# Fitting a minibinder to an anti-sigma factor antagonist

The surface we are looking at is a mostly helical face of an anti-sigma factor antagonist from Cyanophyceae, where leucine, methionine, valine and isoleucine lie among small polar side chains. A 63-residue minibinder was modelled with two helices laid across it. Every structure and every conclusion about binding here came from computational prediction, not from measurement.

The target: MSVVVSTFQPMVIQPPETLDVSTAPVFQADLMAAIAASSADIWVDMAEVTSLDSAGLMALVTGLTRAQSLNREFYLCNVSSSARIVFELTQLDRIFAFKEESLPAKPLAA

The starting binder: MISKEEKKELEEARKFLIDLIDFTKEEQKQYPDDEEMRSEFKRFEEIFSERLEKIEKILEEDE

This is the structural model for those sequences.
Amino acid sequence: MSVVVSTFQPMVIQPPETLDVSTAPVFQADLMAAIAASSADIWVDMAEVTSLDSAGLMALVTGLTRAQSLNREFYLCNVSSSARIVFELTQLDRIFAFKEESLPAKPLAA
Amino acid sequence: MISKEEKKELEEARKFLIDLIDFTKEEQKQYPDDEEMRSEFKRFEEIFSERLEKIEKILEEDE
């Protein structure tokens, strides 16, 4: 039973393929509710995200801000190399922490 | 001296930063009873504004 009772197992959230003004409000609401309902650290798996605008980015920033206010880690995982450049150029890398893509996030179902 | 690809990336980042600055200002208004959230959004606004200024200088020098 090496990991069954770990309260530090991350909560993995997968945004929609298009995370933009059309989807960001619902995604942000769902993200904020998930953060409020759990004590786990948060991993946002970006592997399937192919379109991302500033509204989508702001939904992520808002979730990060809430996780920080609750003293929980918030990671972006599997961010594409082209998106990584944008994050670095905008200094979002000073705000977000990234997980290495060699280990995909896998939620542990209760 | 920046490549055409690098200039395109910086211009995209500039667009994101302009929008992010506006969004962080608006989000500060959405949390009137949560000083910690507002304080963090203010910190993010400062980070984005400082970076935008640096990007704009790079783009101006390359013109």

All mutations were made in the binder, each time on the running best, which at first was the starting sequence.

## 1. Position 16

With F to L at position 16, the overall complex seemed more tightly bound in the prediction. In the binder's first helix, F16 had rested against the target's D53, S54, L57 and V86. Leucine kept D53 and S54 but traded the others for T90, while the binder's E27 gained a hydrogen bond to the target's Q28. Perhaps the smaller side chain let the helix settle more comfortably. This design became the running best.

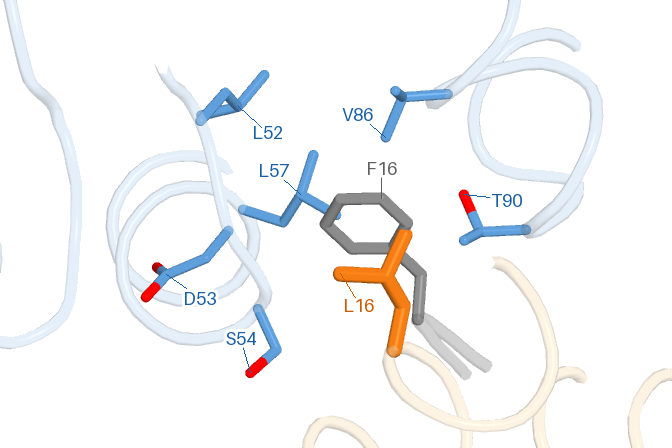
F to L at position 16 near the target's D53, S54, L57, V86 and T90, with the old side chain gray, the new one orange and target residues blue. The close-ups each come from a single predicted structure, whose polar contacts are dashed; the text follows the consensus of the predictions, so the two can differ.

## 2. Position 44

Next came F to I at position 44, and the variant's predicted affinity was about the same as that of the running best. This position, in the second helix, faced the target's V61 and I95, and isoleucine reached both, as phenylalanine had. The binder lost its contacts from L20 to the target's T90 and from T24 to M58, at no evident cost. An aromatic ring was apparently dispensable here, but the running best kept F44.

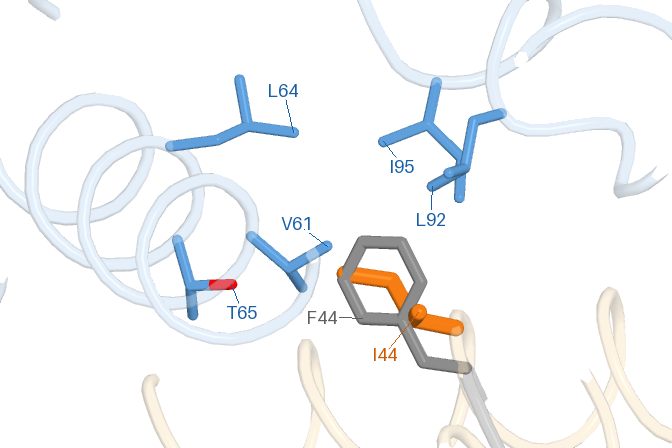
F to I at position 44, beside the target's V61 and I95.

## 3. Positions 24 and 36

The predicted effect of T to V at position 24, together with E to L at position 36, was weaker binding. Valine sat against the target's M58 just as threonine had. In the second helix, E36 had leaned on the target's S69, which leucine only grazed. A greasy side chain may have been wasted at that polar edge, though either mutation could have been responsible. Both were dropped.

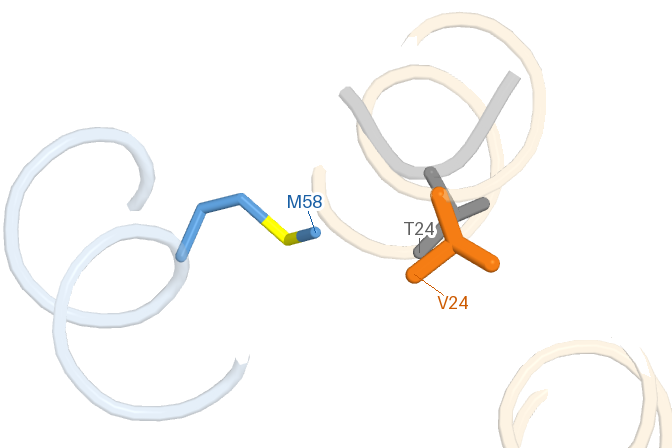
T to V at position 24, beside the target's M58.

## 4. Position 20

In terms of predicted binding, L to M at position 20 was a step backward. This first-helix position lay among the target's S54, L57, M58 and T90, and methionine touched them all, as leucine had. Only the binder's E27 lost a contact, with M58. The contacts explained little; possibly branched leucine filled the space better than a flexible, unbranched chain. L20 stayed.

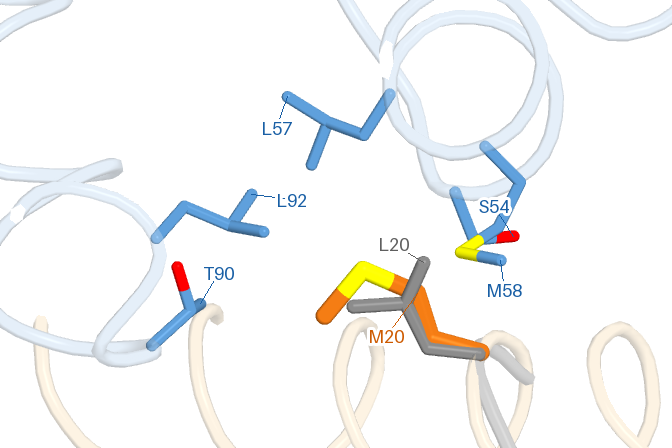
L to M at position 20, among the target's S54, L57, M58 and T90.

## 5. Positions 19 and 20

Given D to L at position 19 and L to Q at position 20, the binder was expected to bind the target far worse. D19 had hydrogen-bonded to the target's S54, something a leucine side chain cannot do. Q20 kept the target's M58 and T90 and reached L92, but let go of S54 and L57. The binder's L16 also lost D53, and F23 lost S54 and A55, despite some new contacts along the second helix.

Removing a polar partner while placing an amide in a greasy site plausibly unseated this stretch, although the blame could not be divided. Neither mutation was kept.

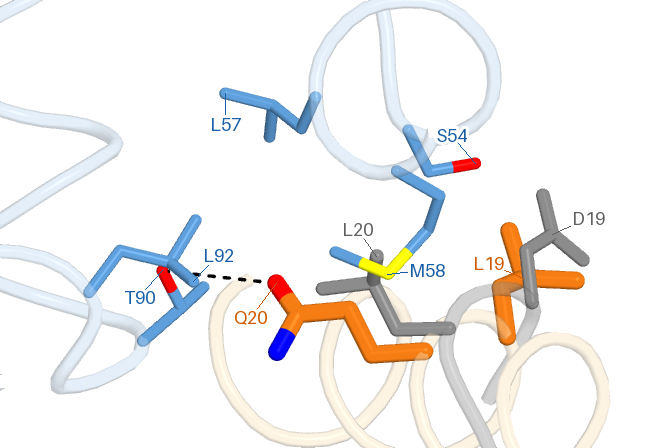
D to L at position 19 and L to Q at position 20, near the target's S54, L57, M58, T90 and L92.

## 6. Position 17

With L to R at position 17, the modelled complex seemed much more loosely bound. Leucine, in the first helix, had rested on the target's T90. Arginine kept that contact and added a hydrogen bond to the T90 backbone. However, the binder's R51 lost its bond to the backbone of the target's L89, and E9 and T24 lost their packing too. A long, charged side chain so close to R51's site may have disturbed it. L17 remained.

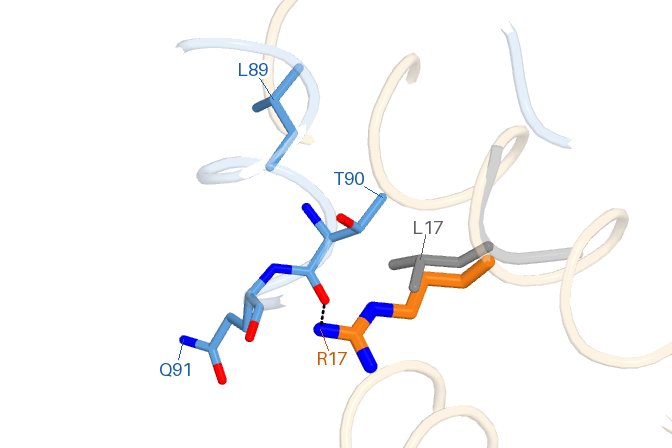
L to R at position 17, near the target's L89, T90 and Q91.

## 7. Positions 9 and 55

For E to L at position 9 combined with I to V at position 55, predicted affinity was higher than that of the running best. Leucine took over glutamate's contact with the target's L89, and the binder's E12 now touched L89 as well. In the second helix, I55 had only brushed that residue, and valine made no lasting contact. Taking a charge away from a hydrophobic neighbor may have helped, but so may the trimming at position 55. Both mutations were carried forward.

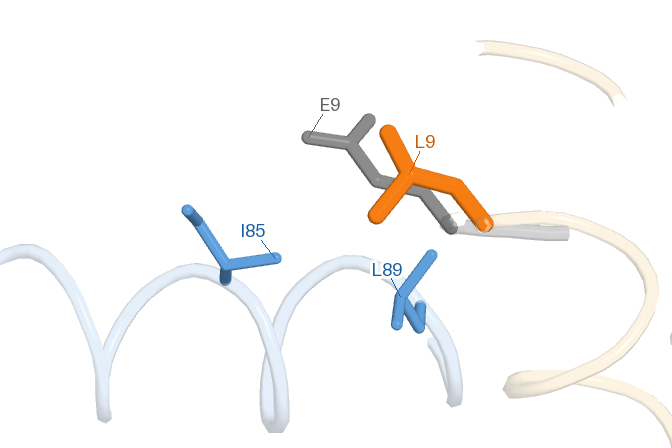
E to L at position 9, beside the target's I85 and L89.

## 8. Positions 47 and 61

The computed effect of I to F at position 47, with E to A at position 61, was stronger binding. From the second helix, I47 had hardly reached the target's I95, whereas phenylalanine lay against both Q91 and I95. Position 61, near the binder's end, had no stable contact before or after. The ring's longer reach was the natural explanation, though it was not tested alone. Both mutations joined the running best.

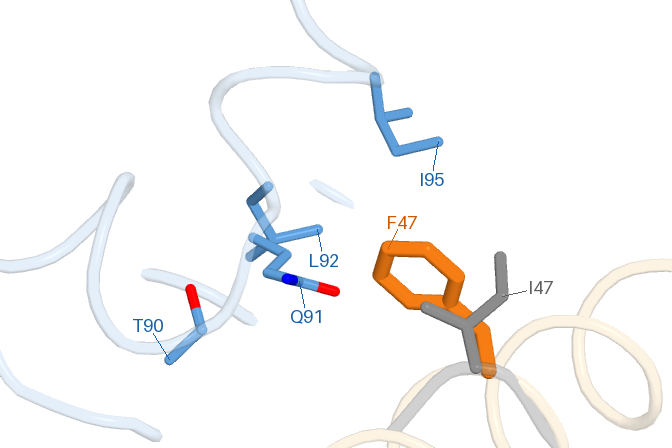
I to F at position 47, near the target's Q91, L92 and I95.

## 9. Positions 27 and 47

For predicted binding, E to Q at position 27 with F to L at position 47 was a step down from the running best. Q27, in the first helix, preserved the hydrogen bond to the target's Q28 and added one to T62, but left M58. L47 lost the ring's hold on the target's Q91 and I95. The added polar contact may not have repaid the lost packing, and the pair was set aside.

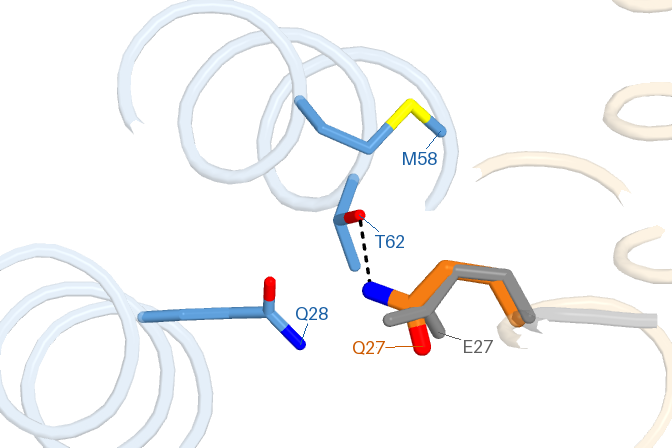
E to Q at position 27, near the target's Q28, M58 and T62.

## 10. Position 23

Given F to I at position 23, the binder was predicted to bind about as well as before. Isoleucine covered the same target residues from the first helix: S54, A55 and M58. The binder's D19 lost its hydrogen bond and packing with S54, and T24 left M58, but the backbone of L16 formed a new bond to S54. These shifts may have roughly cancelled. F23 was retained.

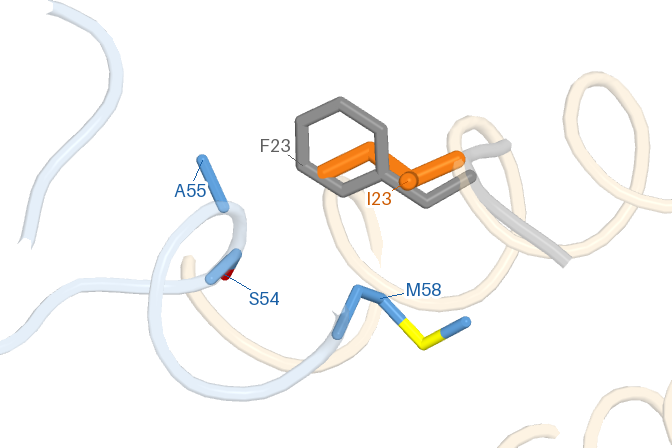
F to I at position 23, beside the target's S54, A55 and M58.

## 11. Positions 16 and 47

With L to K at position 16 and F to I at position 47, the complex seemed far more loosely bound in the model. Lysine abandoned the target's D53, S54 and T90 for V86, forming no salt bridge with D53 despite its opposite charge. I47 scarcely met the target's I95. The binder's L20 also lost S54 and T90, and E12 lost L89. Both helices gave up packing, so both mutations may have contributed, and neither went forward.

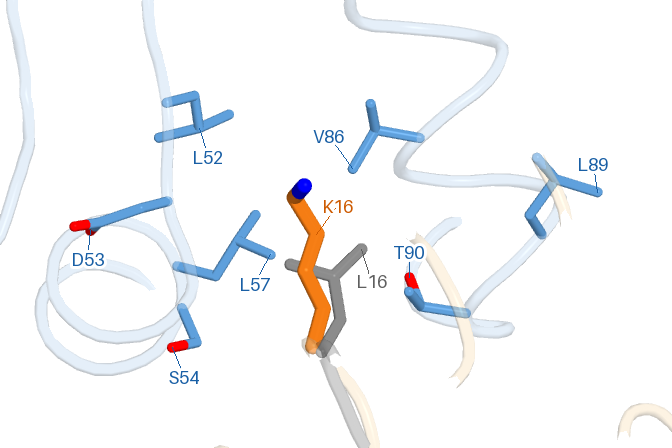
L to K at position 16, near the target's D53, S54, V86 and T90.

## 12. Position 44

Then came F to Q at position 44, and the variant's computed affinity was much lower than that of the running best. Where phenylalanine had covered the target's V61 and I95, glutamine only skimmed V61 and T65. The binder's E12 also slipped off the target's L89. Since isoleucine had been tolerated here, the likely problem was a polar amide facing a hydrophobic patch. F44 stayed.

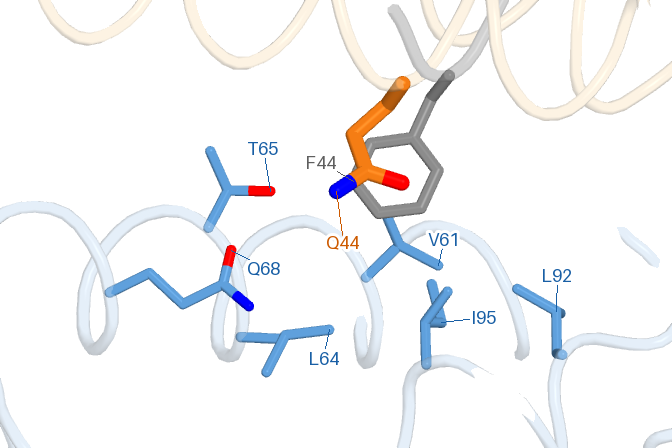
F to Q at position 44, near the target's V61, T65 and I95.

## 13. Positions 17 and 44

The expected effect of L to H at position 17, alongside F to R at position 44, was that binding weakened. Histidine still touched the target's T90, but the binder's R51 lost its bond to the L89 backbone, as it had with arginine at position 17. R44 exchanged packing on the target's V61 and I95 for hydrogen bonds to T65 and Q68. Those bonds may have compensated only in part. Neither mutation was isolated, and both were discarded.

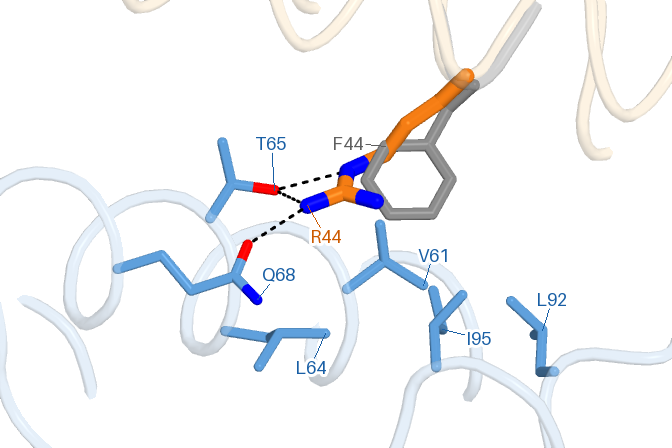
F to R at position 44, near the target's V61, T65, Q68 and I95.

## 14. Positions 36 and 44

In terms of modelled binding, E to K at position 36 with F to M at position 44 was a loss relative to the running best. Lysine stayed against the target's S69 and added a hydrogen bond to its backbone, while methionine kept V61 and I95. The contacts did not account for the result. Reversing a charge near the target's R66, or swapping a rigid ring for a flexible chain, could have been costly. The running best was unchanged.

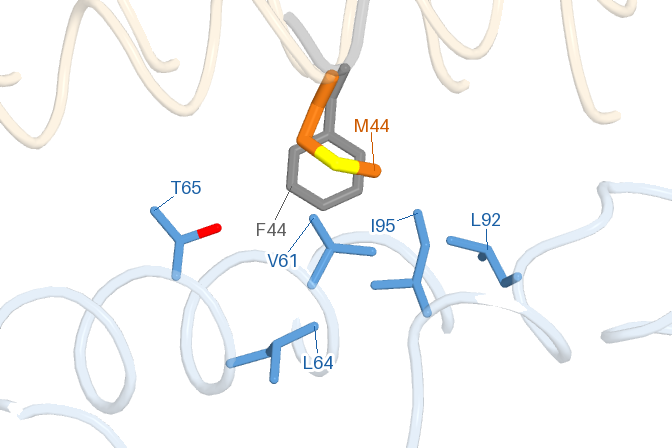
F to M at position 44, beside the target's V61 and I95.

## 15. Position 37

Given M to F at position 37, the binder was expected to bind the target worse. Early in the second helix, methionine had lain along the target's T65 and R66. Phenylalanine kept both and reached M32, but the binder's E36 lost the target's S69, and D19 lost its packing on S54. The bulkier ring may have nudged the binder out of position, so the gain was only local. M37 was kept.

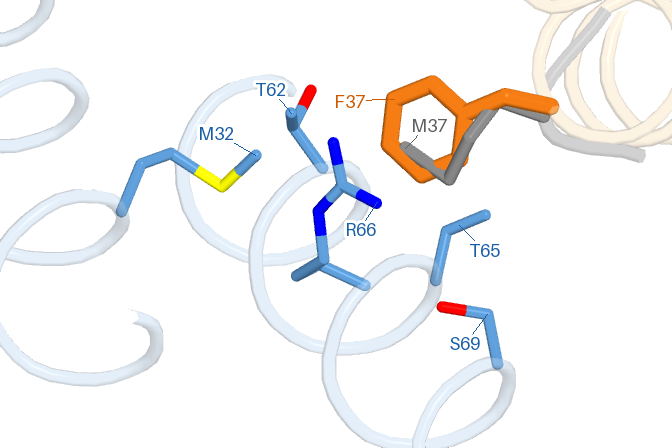
M to F at position 37, near the target's M32, T65 and R66.

## 16. Position 9

With L to Q at position 9, the predicted complex seemed about as tightly bound as before. Glutamine rested on the target's L89 just as leucine had. This suggested that the earlier gain at positions 9 and 55 had not required a hydrophobic residue here; losing the glutamate's charge, or introducing V55, may have mattered more. L9 remained.

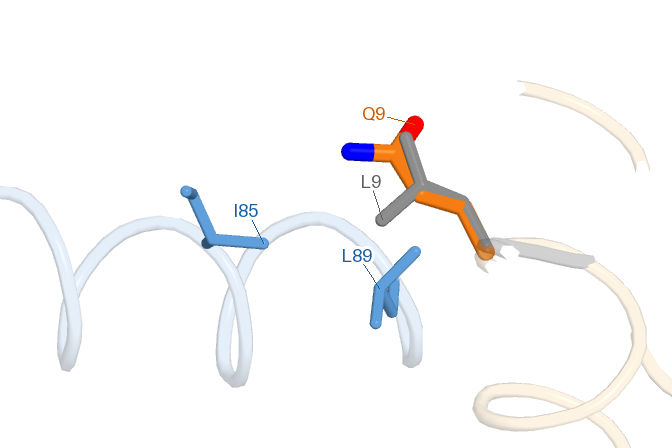
L to Q at position 9, beside the target's I85 and L89.

## The resulting binder

The best design overall was the one reached in design 8. It carried L9, L16, F47, V55 and A61, and was predicted to bind far better than the starting binder, with a confidently modelled interface.

Its sequence: MISKEEKKLLEEARKLLIDLIDFTKEEQKQYPDDEEMRSEFKRFEEFFSERLEKVEKILEADE

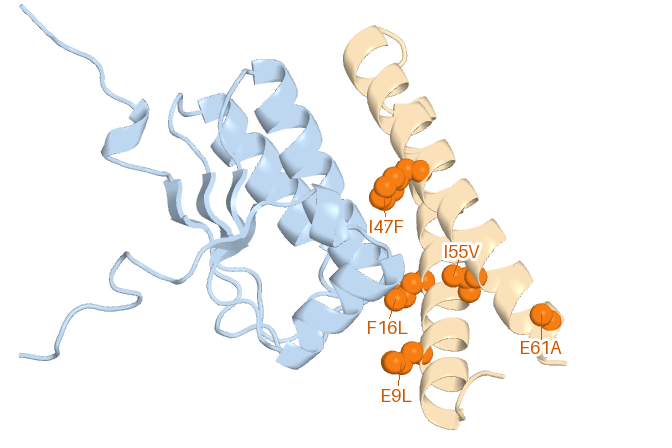
The whole final complex, with the target pale blue, the binder pale orange and the side chains that differ from the start as orange spheres.

## What this target wants

The predictions favored hydrophobic side chains of the right shape. On the binder's first helix, that meant leucine at positions 16, 17 and 20, covering the target's D53, S54, L57, M58 and T90, with phenylalanine or isoleucine at position 23. Position 9 accepted leucine or glutamine.

On the second helix, they favored methionine at position 37, and phenylalanine or isoleucine at position 44, over the target's V61 and I95. Phenylalanine at position 47 reached Q91 and I95 where leucine and isoleucine fell short, though it was only ever changed alongside another position. The binder's F41 and F48 added packing but were never varied.

Polar contacts framed this core: the binder's D19 with the target's S54, E27 with Q28, D34 with R66, and R51 with the L89 backbone.

The predictions argued against polar or charged side chains at positions 17 and 44 and, from paired mutations only, at 16 and 20. They also disfavored methionine at position 20 and phenylalanine at 37. Above all, they favored preserving close packing over adding a hydrogen bond at its expense.